# Mutating a minibinder against a bacterial TIR domain-containing protein

The target is a bacterial TIR domain-containing protein, possibly just one domain of it.

Target sequence: MKFFISHKQEDEEIVKKLALYFKLREVDFYLDLLDSKLTEDGKALTDHIKSNLNNCTDIIVVMSEKTRFSQWVPFEVGIATQMELPIASFLKSEVQLPGFLSYWPRLKTPGDIDKYLDARELVAEKMKILYENRQFASRKNTEIEMFYKQVKSKL

Its binding site is mostly helical, with leucine and tyrosine side chains lying among charged residues. A three-helix minibinder of 64 residues sits against it.

Starting binder: MLSEEAERFLDLFARLYKDNPDDMRELRSAFRRIRESAGSPERFDEIYEELFDAVSELLDRLSQ

Backbone model:
């Protein structure tokens, strides 16, 4: 498991807090800083995201009040969906989630990371049991949809 | 105010930062104890905020 953690420089303090938590939990991650030159060139942004997501299993988009409407967010969401990677946003509780993102899980705190990890493990185990009992022909996006239901019920 | 376990974590962090910053084994053990002793997710989130602030202050001091 390896998280792709997408963020702008303005959100560096939030990212440092998250990165220390992942290190302490022994969760692998890649910090992806999106600068303004990259986010203003769609070809460059596309190539960058595709190149760096190939080694990751999950994506977290970090946002704050200043960055929550940044144009790169819907772009990353679309690419990650096509690549069949689970998506979550990370914003402090006082920041309002953009309505565009209402479908995907919203994380606010380190405890929410624990809920995310628990839900990933639970759904993976459930899918394994269903497959071994020949009760379900699994598809990747079906597992992701089950994961979203599970984690959102705990958030 | 930090718990006894959190103070031990910070002392260990300061030592490892200077000698072997990539060896996280002991820090993870201390962190797991803090997490297990928190009593609730909400209390743990409060403790982690305080711990992160203390680590940040320590890193600033050690980088001098």
């Amino acid at each position: 498991m390896k998280f792709f953690i997408s963020h702008k420089q303005e959100d560096e303090e939030i990212v440092k807090k998250l990165a220390l938590y992942f290190k302490l939990r022994e969760v692998d991650f890649y910090l992806d800083l999106l600068d303004s030159k990259l986010t203003e060139d769609g070809k460059a942004l596309t190539d960058h995201i595709k190149s760096n997501l190939n080694n990751c299993t999950d994506i977290i988009v970090v946002m704050s009040e200043k960055t929550r409407f940044s144009q790169w967010v819907p772009f990353e969401v679309g690419i990650a969906t096509q690549m069949e990677l689970p998506i979550a946003s990370f914003l402090k509780s006082e920041v309002q989630l953009p309505g565009f993102l209402s479908y995907w899980p919203r994380l606010k705190t380190p405890g929410d990371i624990d809920k995310y990890l628990d839900a990933r493990e639970l759904v993976a185990e459930k899918m394994k049991i269903l497959y071994e009992n020949r009760q379900f022909a699994s598809r990747k996006n079906t597992e992701i949809e089950m994961f979203y239901k599970q984690v959102k019920s705990k958030l | 105010m930090l718990s006894e376990e959190a103070e031990r974590f910070l002392d260990l962090f300061a030592r490892l930062y200077k000698d072997n910053p990539d060896d996280m084994r002991e820090l993870r053990s201390a962190f797991r104890r803090i997490r297990e002793s928190a009593g609730s997710p909400e209390r743990f989130d409060e403790i982690y905020e305080e711990l992160f602030d203390a680590v940040s202050e320590l890193l600033d001091r050690l980088s001098q």

Binder helices 1 and 2 meet target Leu24, while helix 3 covers target Lys17, Leu20 and Tyr21 and reaches Thr109 to Gly111. Each candidate is made from, and compared with, the parent sequence, meaning the best design so far. Every structure and binding effect described here is a computational prediction rather than a measurement.

## F52Y

Is F52Y positive, negative or null for predicted affinity? Positive, most likely.

On binder helix 3, Phe52 lies against target Glu13, Lys16, Lys17 and Leu20. Tyrosine keeps all but Glu13. Its hydroxyl may suit these charged surroundings while the ring still covers the leucine, though no new contact explains the gain. F52Y is carried forward.

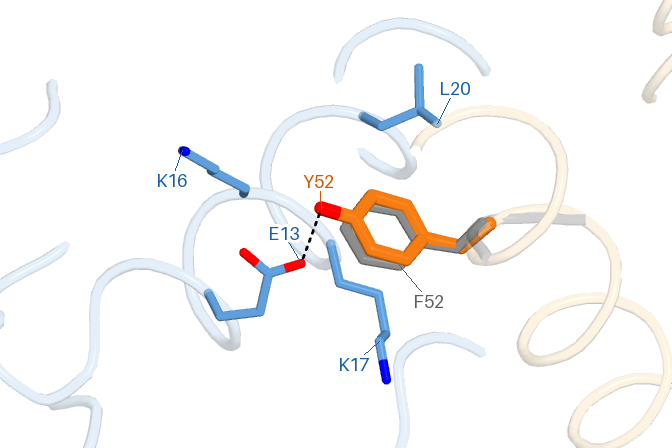
F52Y, with the old side chain gray, the new one orange, and target Glu13, Lys16, Lys17 and Leu20 blue. In every panel, a dashed line is a polar contact in that particular model; the text counts only contacts that most of the models share.

## E49P

Where does E49P land relative to the parent sequence? Far below it, by prediction.

Glu49, on binder helix 3, forms a salt bridge with target Lys17. Proline removes the charge and lacks the backbone hydrogen that helices rely on. Either loss could explain why the candidate has no reliable bound structure.

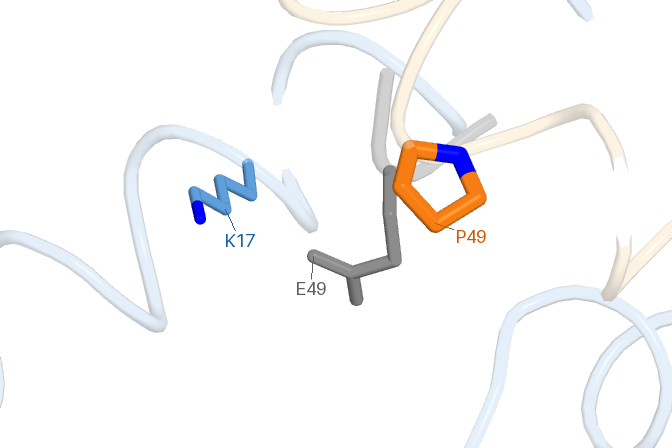
E49P beside target Lys17.

## F9Y

Does F9Y damage binding? It does; predicted binding suffers badly.

Phe9, on binder helix 1, rests on target Leu24. With tyrosine, the binder's placement becomes uncertain. The hydroxyl probably fares poorly here because leucine's side chain offers no hydrogen bond to replace those made with water.

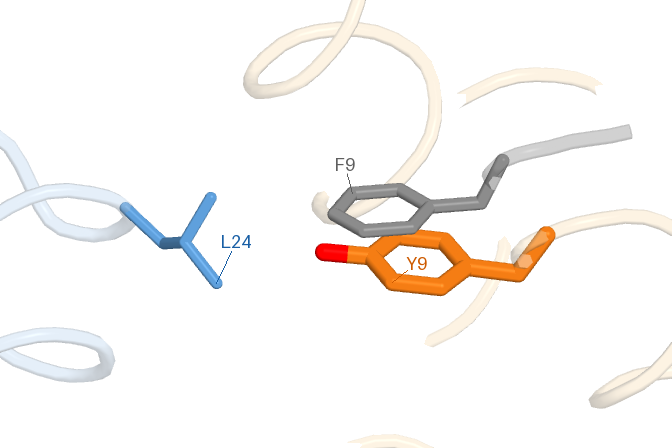
F9Y beside target Leu24.

## F9I/F31K

What happens when the binder carries F9I/F31K? Binding is expected to deteriorate sharply.

Both binder phenylalanines touch target Leu24, and Phe31, on helix 2, also meets target Tyr21. No dependable complex emerges. Burying lysine's charge is a plausible cost, but the smaller isoleucine may contribute too.

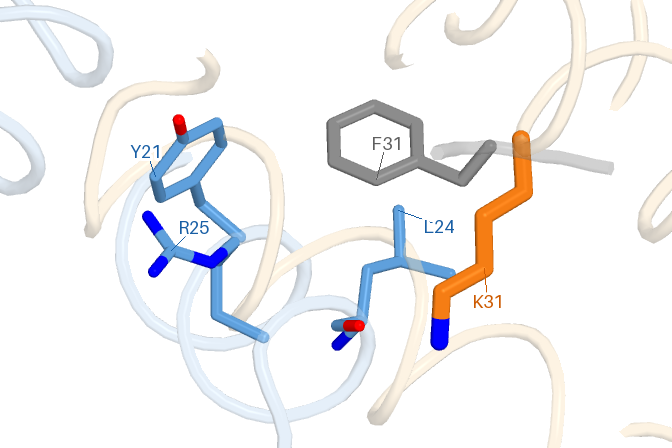
F31K overlaid on the parent pose, with target Tyr21, Leu24 and Arg25.

## R28A/D45V

How would you rate R28A/D45V for affinity? Strongly negative, the prediction says.

Arg28, on binder helix 2, hydrogen-bonds to the backbone of target Lys23, touches Leu24 and forms a salt bridge with Glu26. Alanine retains only packing against Glu26. Asp45, on binder helix 3, hydrogen-bonds to target Thr109 and the Gly111 backbone, whereas valine merely grazes Thr109. Polar links vanish at both positions, so neither mutation can be singled out.

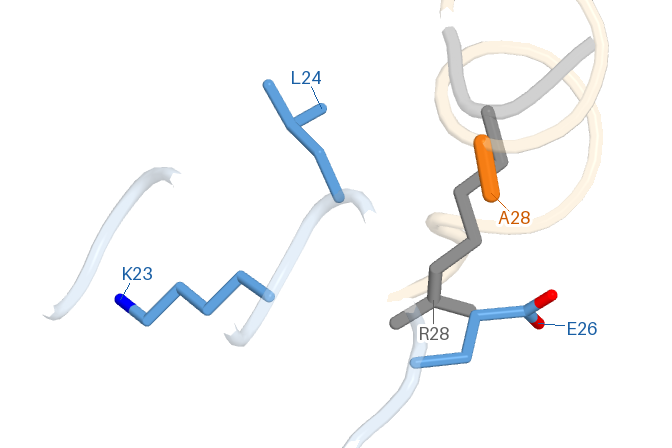
R28A with target Lys23, Leu24 and Glu26.

## R35W/F44L

Where does R35W/F44L stand against the parent sequence? Its predicted binding is far weaker.

In the parent sequence, Arg35 on helix 2 lies against the like-charged target Arg25 but also pairs with target Asp114. Phe44, on binder helix 3, touches target Tyr21 and Gly111. The candidate cannot be placed reliably, perhaps for want of the salt bridge, the ring at 44, or both.

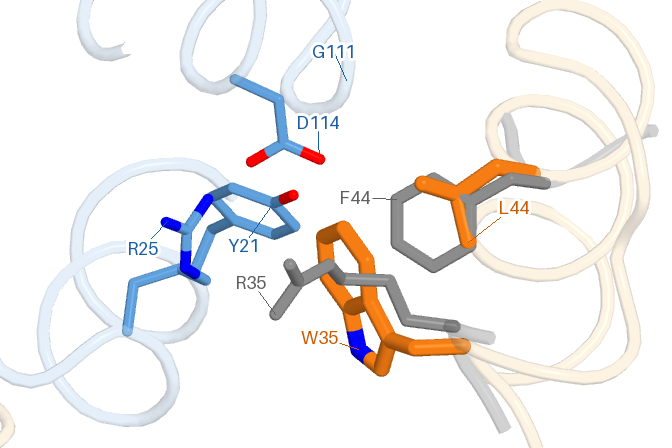
R35W/F44L overlaid on the parent pose, with target Tyr21, Arg25, Gly111 and Asp114.

## F31Y/S56H

Does F31Y/S56H hurt binding? It does; modelled binding falls steeply.

Binder Phe31 sits against target Tyr21 and Leu24, while Ser56 on helix 3 has no lasting target contact. A hydroxyl may be unwelcome in that hydrophobic patch, but the new geometry is uncertain and the histidine could also matter.

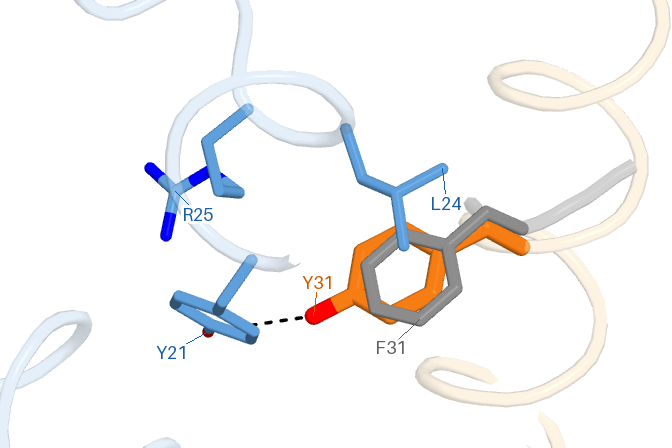
F31Y with target Tyr21, Leu24 and Arg25.

## M24Q/D45L

What becomes of binding with M24Q/D45L? It is predicted to weaken greatly.

Met24, on binder helix 2, leans on target Lys23, and glutamine makes that position more polar. Leucine cannot reproduce binder Asp45's hydrogen bonds to target Thr109 and Gly111. Either change might account for the lack of a trustworthy complex.

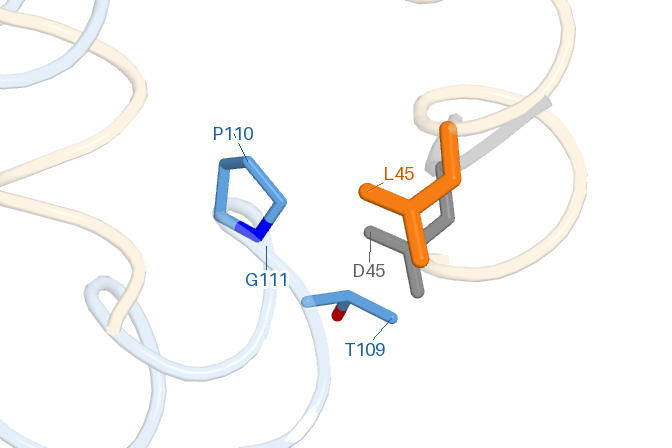
D45L overlaid on the parent pose, with target Thr109, Pro110 and Gly111.

## M24D/Y48E

Is M24D/Y48E positive, negative or null for computed affinity? Heavily negative, most likely.

Tyr48, on binder helix 3, nestles among target Lys17, Tyr21 and Pro110 and hydrogen-bonds to the backbone of the first two. Glutamate removes that ring, while aspartate shortens the side chain facing target Lys23. No clear binding mode remains, suggesting that negative charge near lysines is not enough to replace the fit.

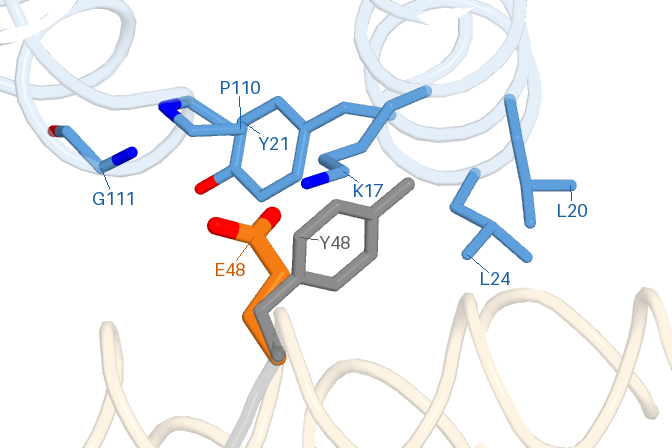
Y48E overlaid on the parent pose, with target Lys17, Leu20, Tyr21, Leu24, Pro110 and Gly111.

## Y48H

Where does Y48H fall relative to the parent sequence? Far below it in predicted binding.

This candidate also lacks a settled placement, and here position 48 alone is responsible. Histidine is aromatic but shorter and more polar than tyrosine, so it probably cannot both fill the space and reach the target backbone.

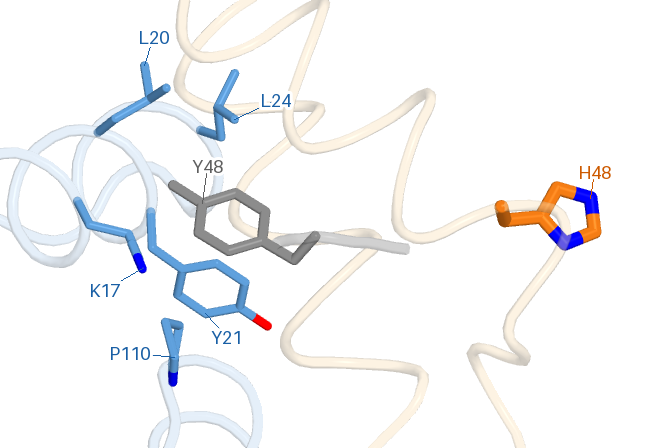
Y48H overlaid on the parent pose, with target Lys17, Leu20, Tyr21, Leu24 and Pro110.

## F31H/Y52F

Does F31H/Y52F impair binding? It does; the predicted loss is large.

Y52F undoes the earlier gain beside target Lys16, Lys17 and Leu20. F31H offers target Tyr21 and Leu24 a smaller, more polar ring, which plausibly adds to the cost, although the new contacts are uncertain.

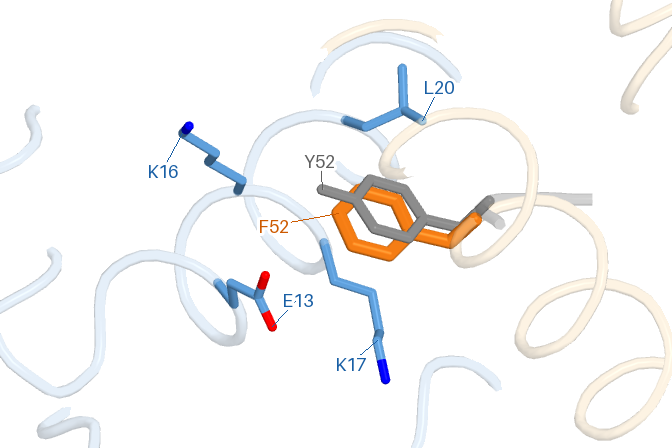
Y52F with target Glu13, Lys16, Lys17 and Leu20.

## F9W/F31I

What does F9W/F31I do to binding? It is expected to deteriorate severely.

Both binder positions stay hydrophobic, but one grows and the other becomes smaller and branched. The binder no longer has a convincing position on the target, which suggests that shape matters around target Leu24 as well as greasiness.

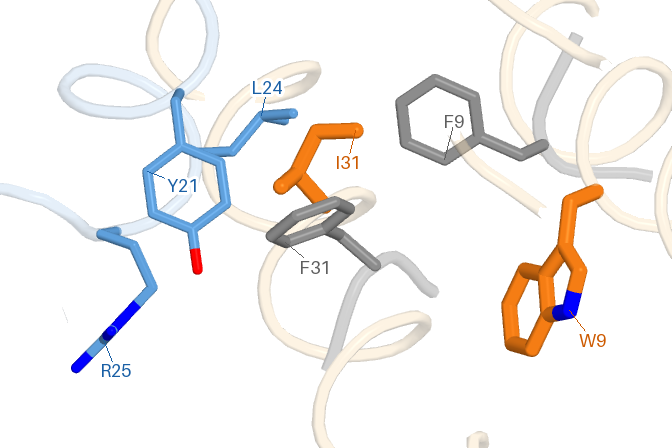
F9W/F31I overlaid on the parent pose, with target Tyr21, Leu24 and Arg25.

## P41E/L59R

How would you rate P41E/L59R for predicted affinity? Positive, most likely.

Neither Pro41 nor Leu59, on binder helix 3, steadily touches the target. Glu41 now meets target Gly111 and forms a salt bridge with Lys115, despite the like-charged Asp112 nearby. Binder Arg59 finds no steady partner. Elsewhere, binder Tyr52 gains contact with target Glu13, and binder Val55 leaves target Leu20. The salt bridge is an appealing explanation, but neither mutation is tested alone. Both join F52Y in the parent sequence.

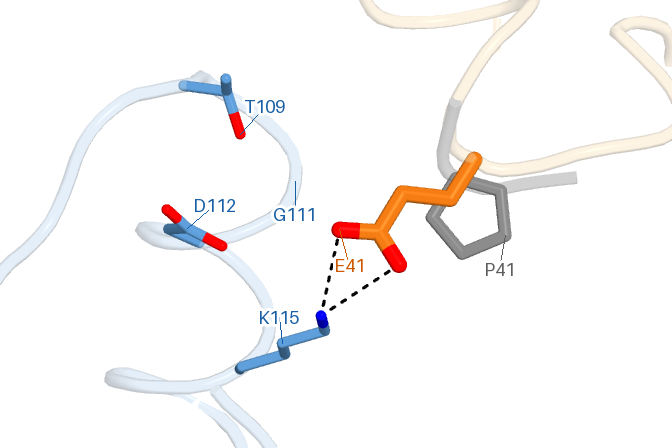
P41E with target Thr109, Gly111, Asp112 and Lys115.

## R35M

Where does R35M land against the new parent sequence? Far below it, as computed.

Methionine removes binder Arg35's like-charge encounter with target Arg25, but also its salt bridge with target Asp114. The complex becomes poorly defined, suggesting that the attraction outweighs the repulsion.

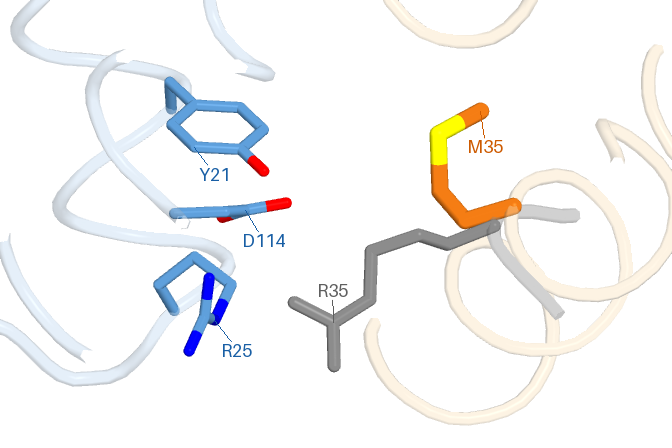
R35M overlaid on the parent pose, with target Tyr21, Arg25 and Asp114.

## L27Q/Y52H

Does L27Q/Y52H harm binding? It does; predicted binding drops a long way.

Leu27, on binder helix 2, only brushes target Leu24. Binder Tyr52 by now hydrogen-bonds to target Glu13 while covering Lys16, Lys17 and Leu20. Histidine may be too short for this, and glutamine may disturb the binder's own packing, but there is no reliable structure to tell.

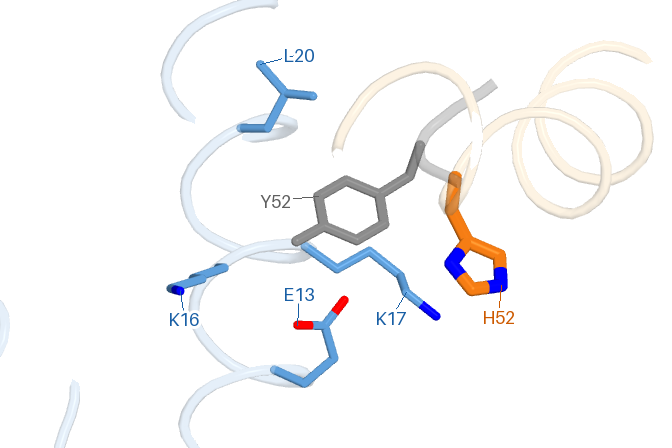
Y52H overlaid on the parent pose, with target Glu13, Lys16, Lys17 and Leu20.

## F9I/R28K

What happens to binding with F9I/R28K? It worsens greatly in the prediction.

Binder Phe9 and Arg28 both touch target Leu24, and Arg28 holds the target's Lys23 backbone. Lysine keeps the charge without arginine's broad hydrogen-bonding group, and isoleucine gives up the ring. Either could leave the binder without a clear placement, as happens here.

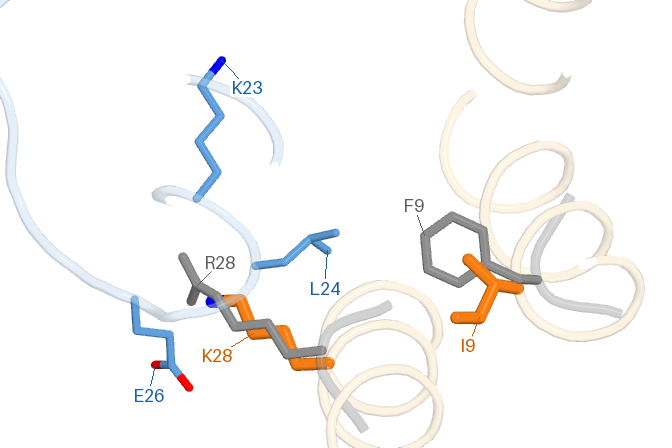
F9I/R28K with target Lys23, Leu24 and Glu26.

## L27S/R28P

Is L27S/R28P positive, negative or null for modelled affinity? Strongly negative, most likely.

Binder Ser27 skims target Leu24, as leucine does. Pro28 touches only target Glu26, losing the Lys23 hydrogen bond and the Leu24 contact. Farther away, binder Glu41 loses its packing against target Gly111, and binder Asp45 its hydrogen bond there. Proline may distort helix 2 and shift the binder, though serine could share the blame.

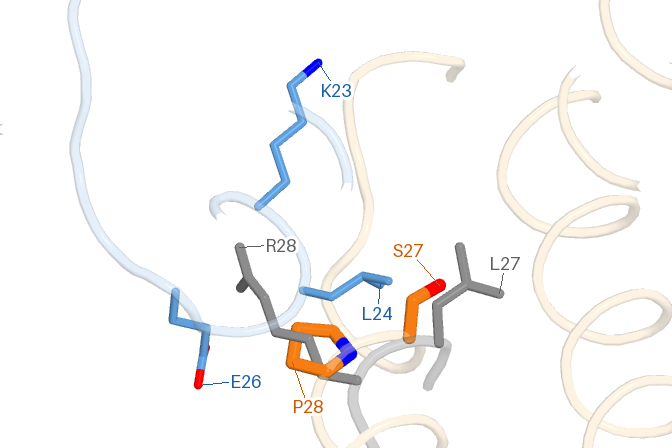
L27S/R28P with target Lys23, Leu24 and Glu26.

## D45Y

Where does D45Y land relative to the parent sequence? About on par in predicted binding.

Tyrosine trades binder Asp45's hydrogen bonds to target Thr109 and Gly111 for one to Asp114, and lies against Gly111 and Asp114. Binder Phe31 gains contact with target Arg25, binder Tyr48 with target Leu24, and binder Tyr52 hydrogen-bonds to the target's Lys17 backbone. However, binder Glu41 loses its contacts, including the salt bridge. Gains and losses appear to cancel, and the parent sequence keeps Asp45.

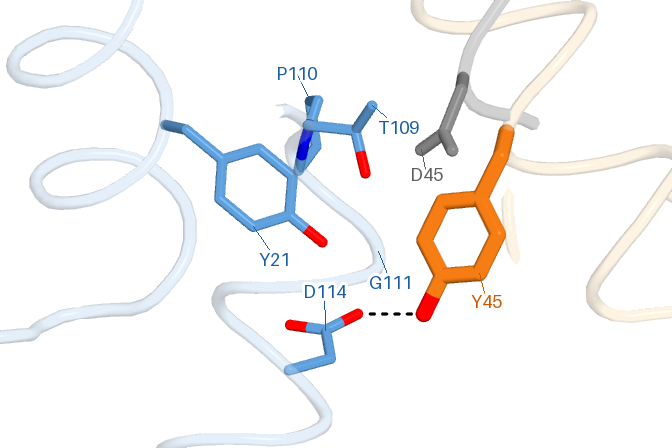
D45Y with target Tyr21, Thr109, Pro110, Gly111 and Asp114.

## What this target wants from a binder

The best design carries P41E/F52Y/L59R. It is predicted to bind far better than the starting binder, with a confidently modelled interface.

Final binder: MLSEEAERFLDLFARLYKDNPDDMRELRSAFRRIRESAGSEERFDEIYEELYDAVSELRDRLSQ

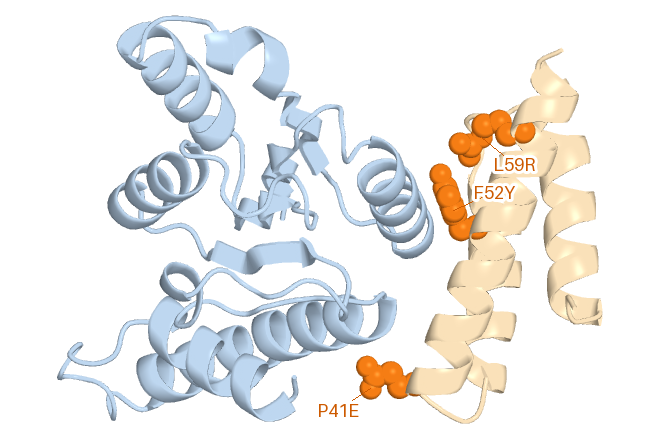
The final complex, with the target pale blue, the binder pale orange and side chains that differ from the start as orange spheres.

The predictions favor an aromatic center: binder Phe9 and Phe31 against target Leu24, Phe31 and Phe44 against target Tyr21, Tyr48 reaching the target backbone, and Tyr52 between target Leu20 and its charged neighbors. Single mutations support the choices at 9, 48 and 52, while the evidence at 31 and 44 comes only from pairs.

Around that center, they favor polar partners: binder Arg28 for the target's Lys23 backbone, Arg35 for target Asp114, Glu49 for target Lys17 and, with Arg59 alongside in the sequence, Glu41 for target Lys115. Binder position 45 accepts aspartate or tyrosine, both of which hydrogen-bond to the target.

They disfavor proline within the contacting helices, polar or reshaped replacements for the phenylalanines around target Leu24, and giving up a salt bridge to relieve a nearby like charge.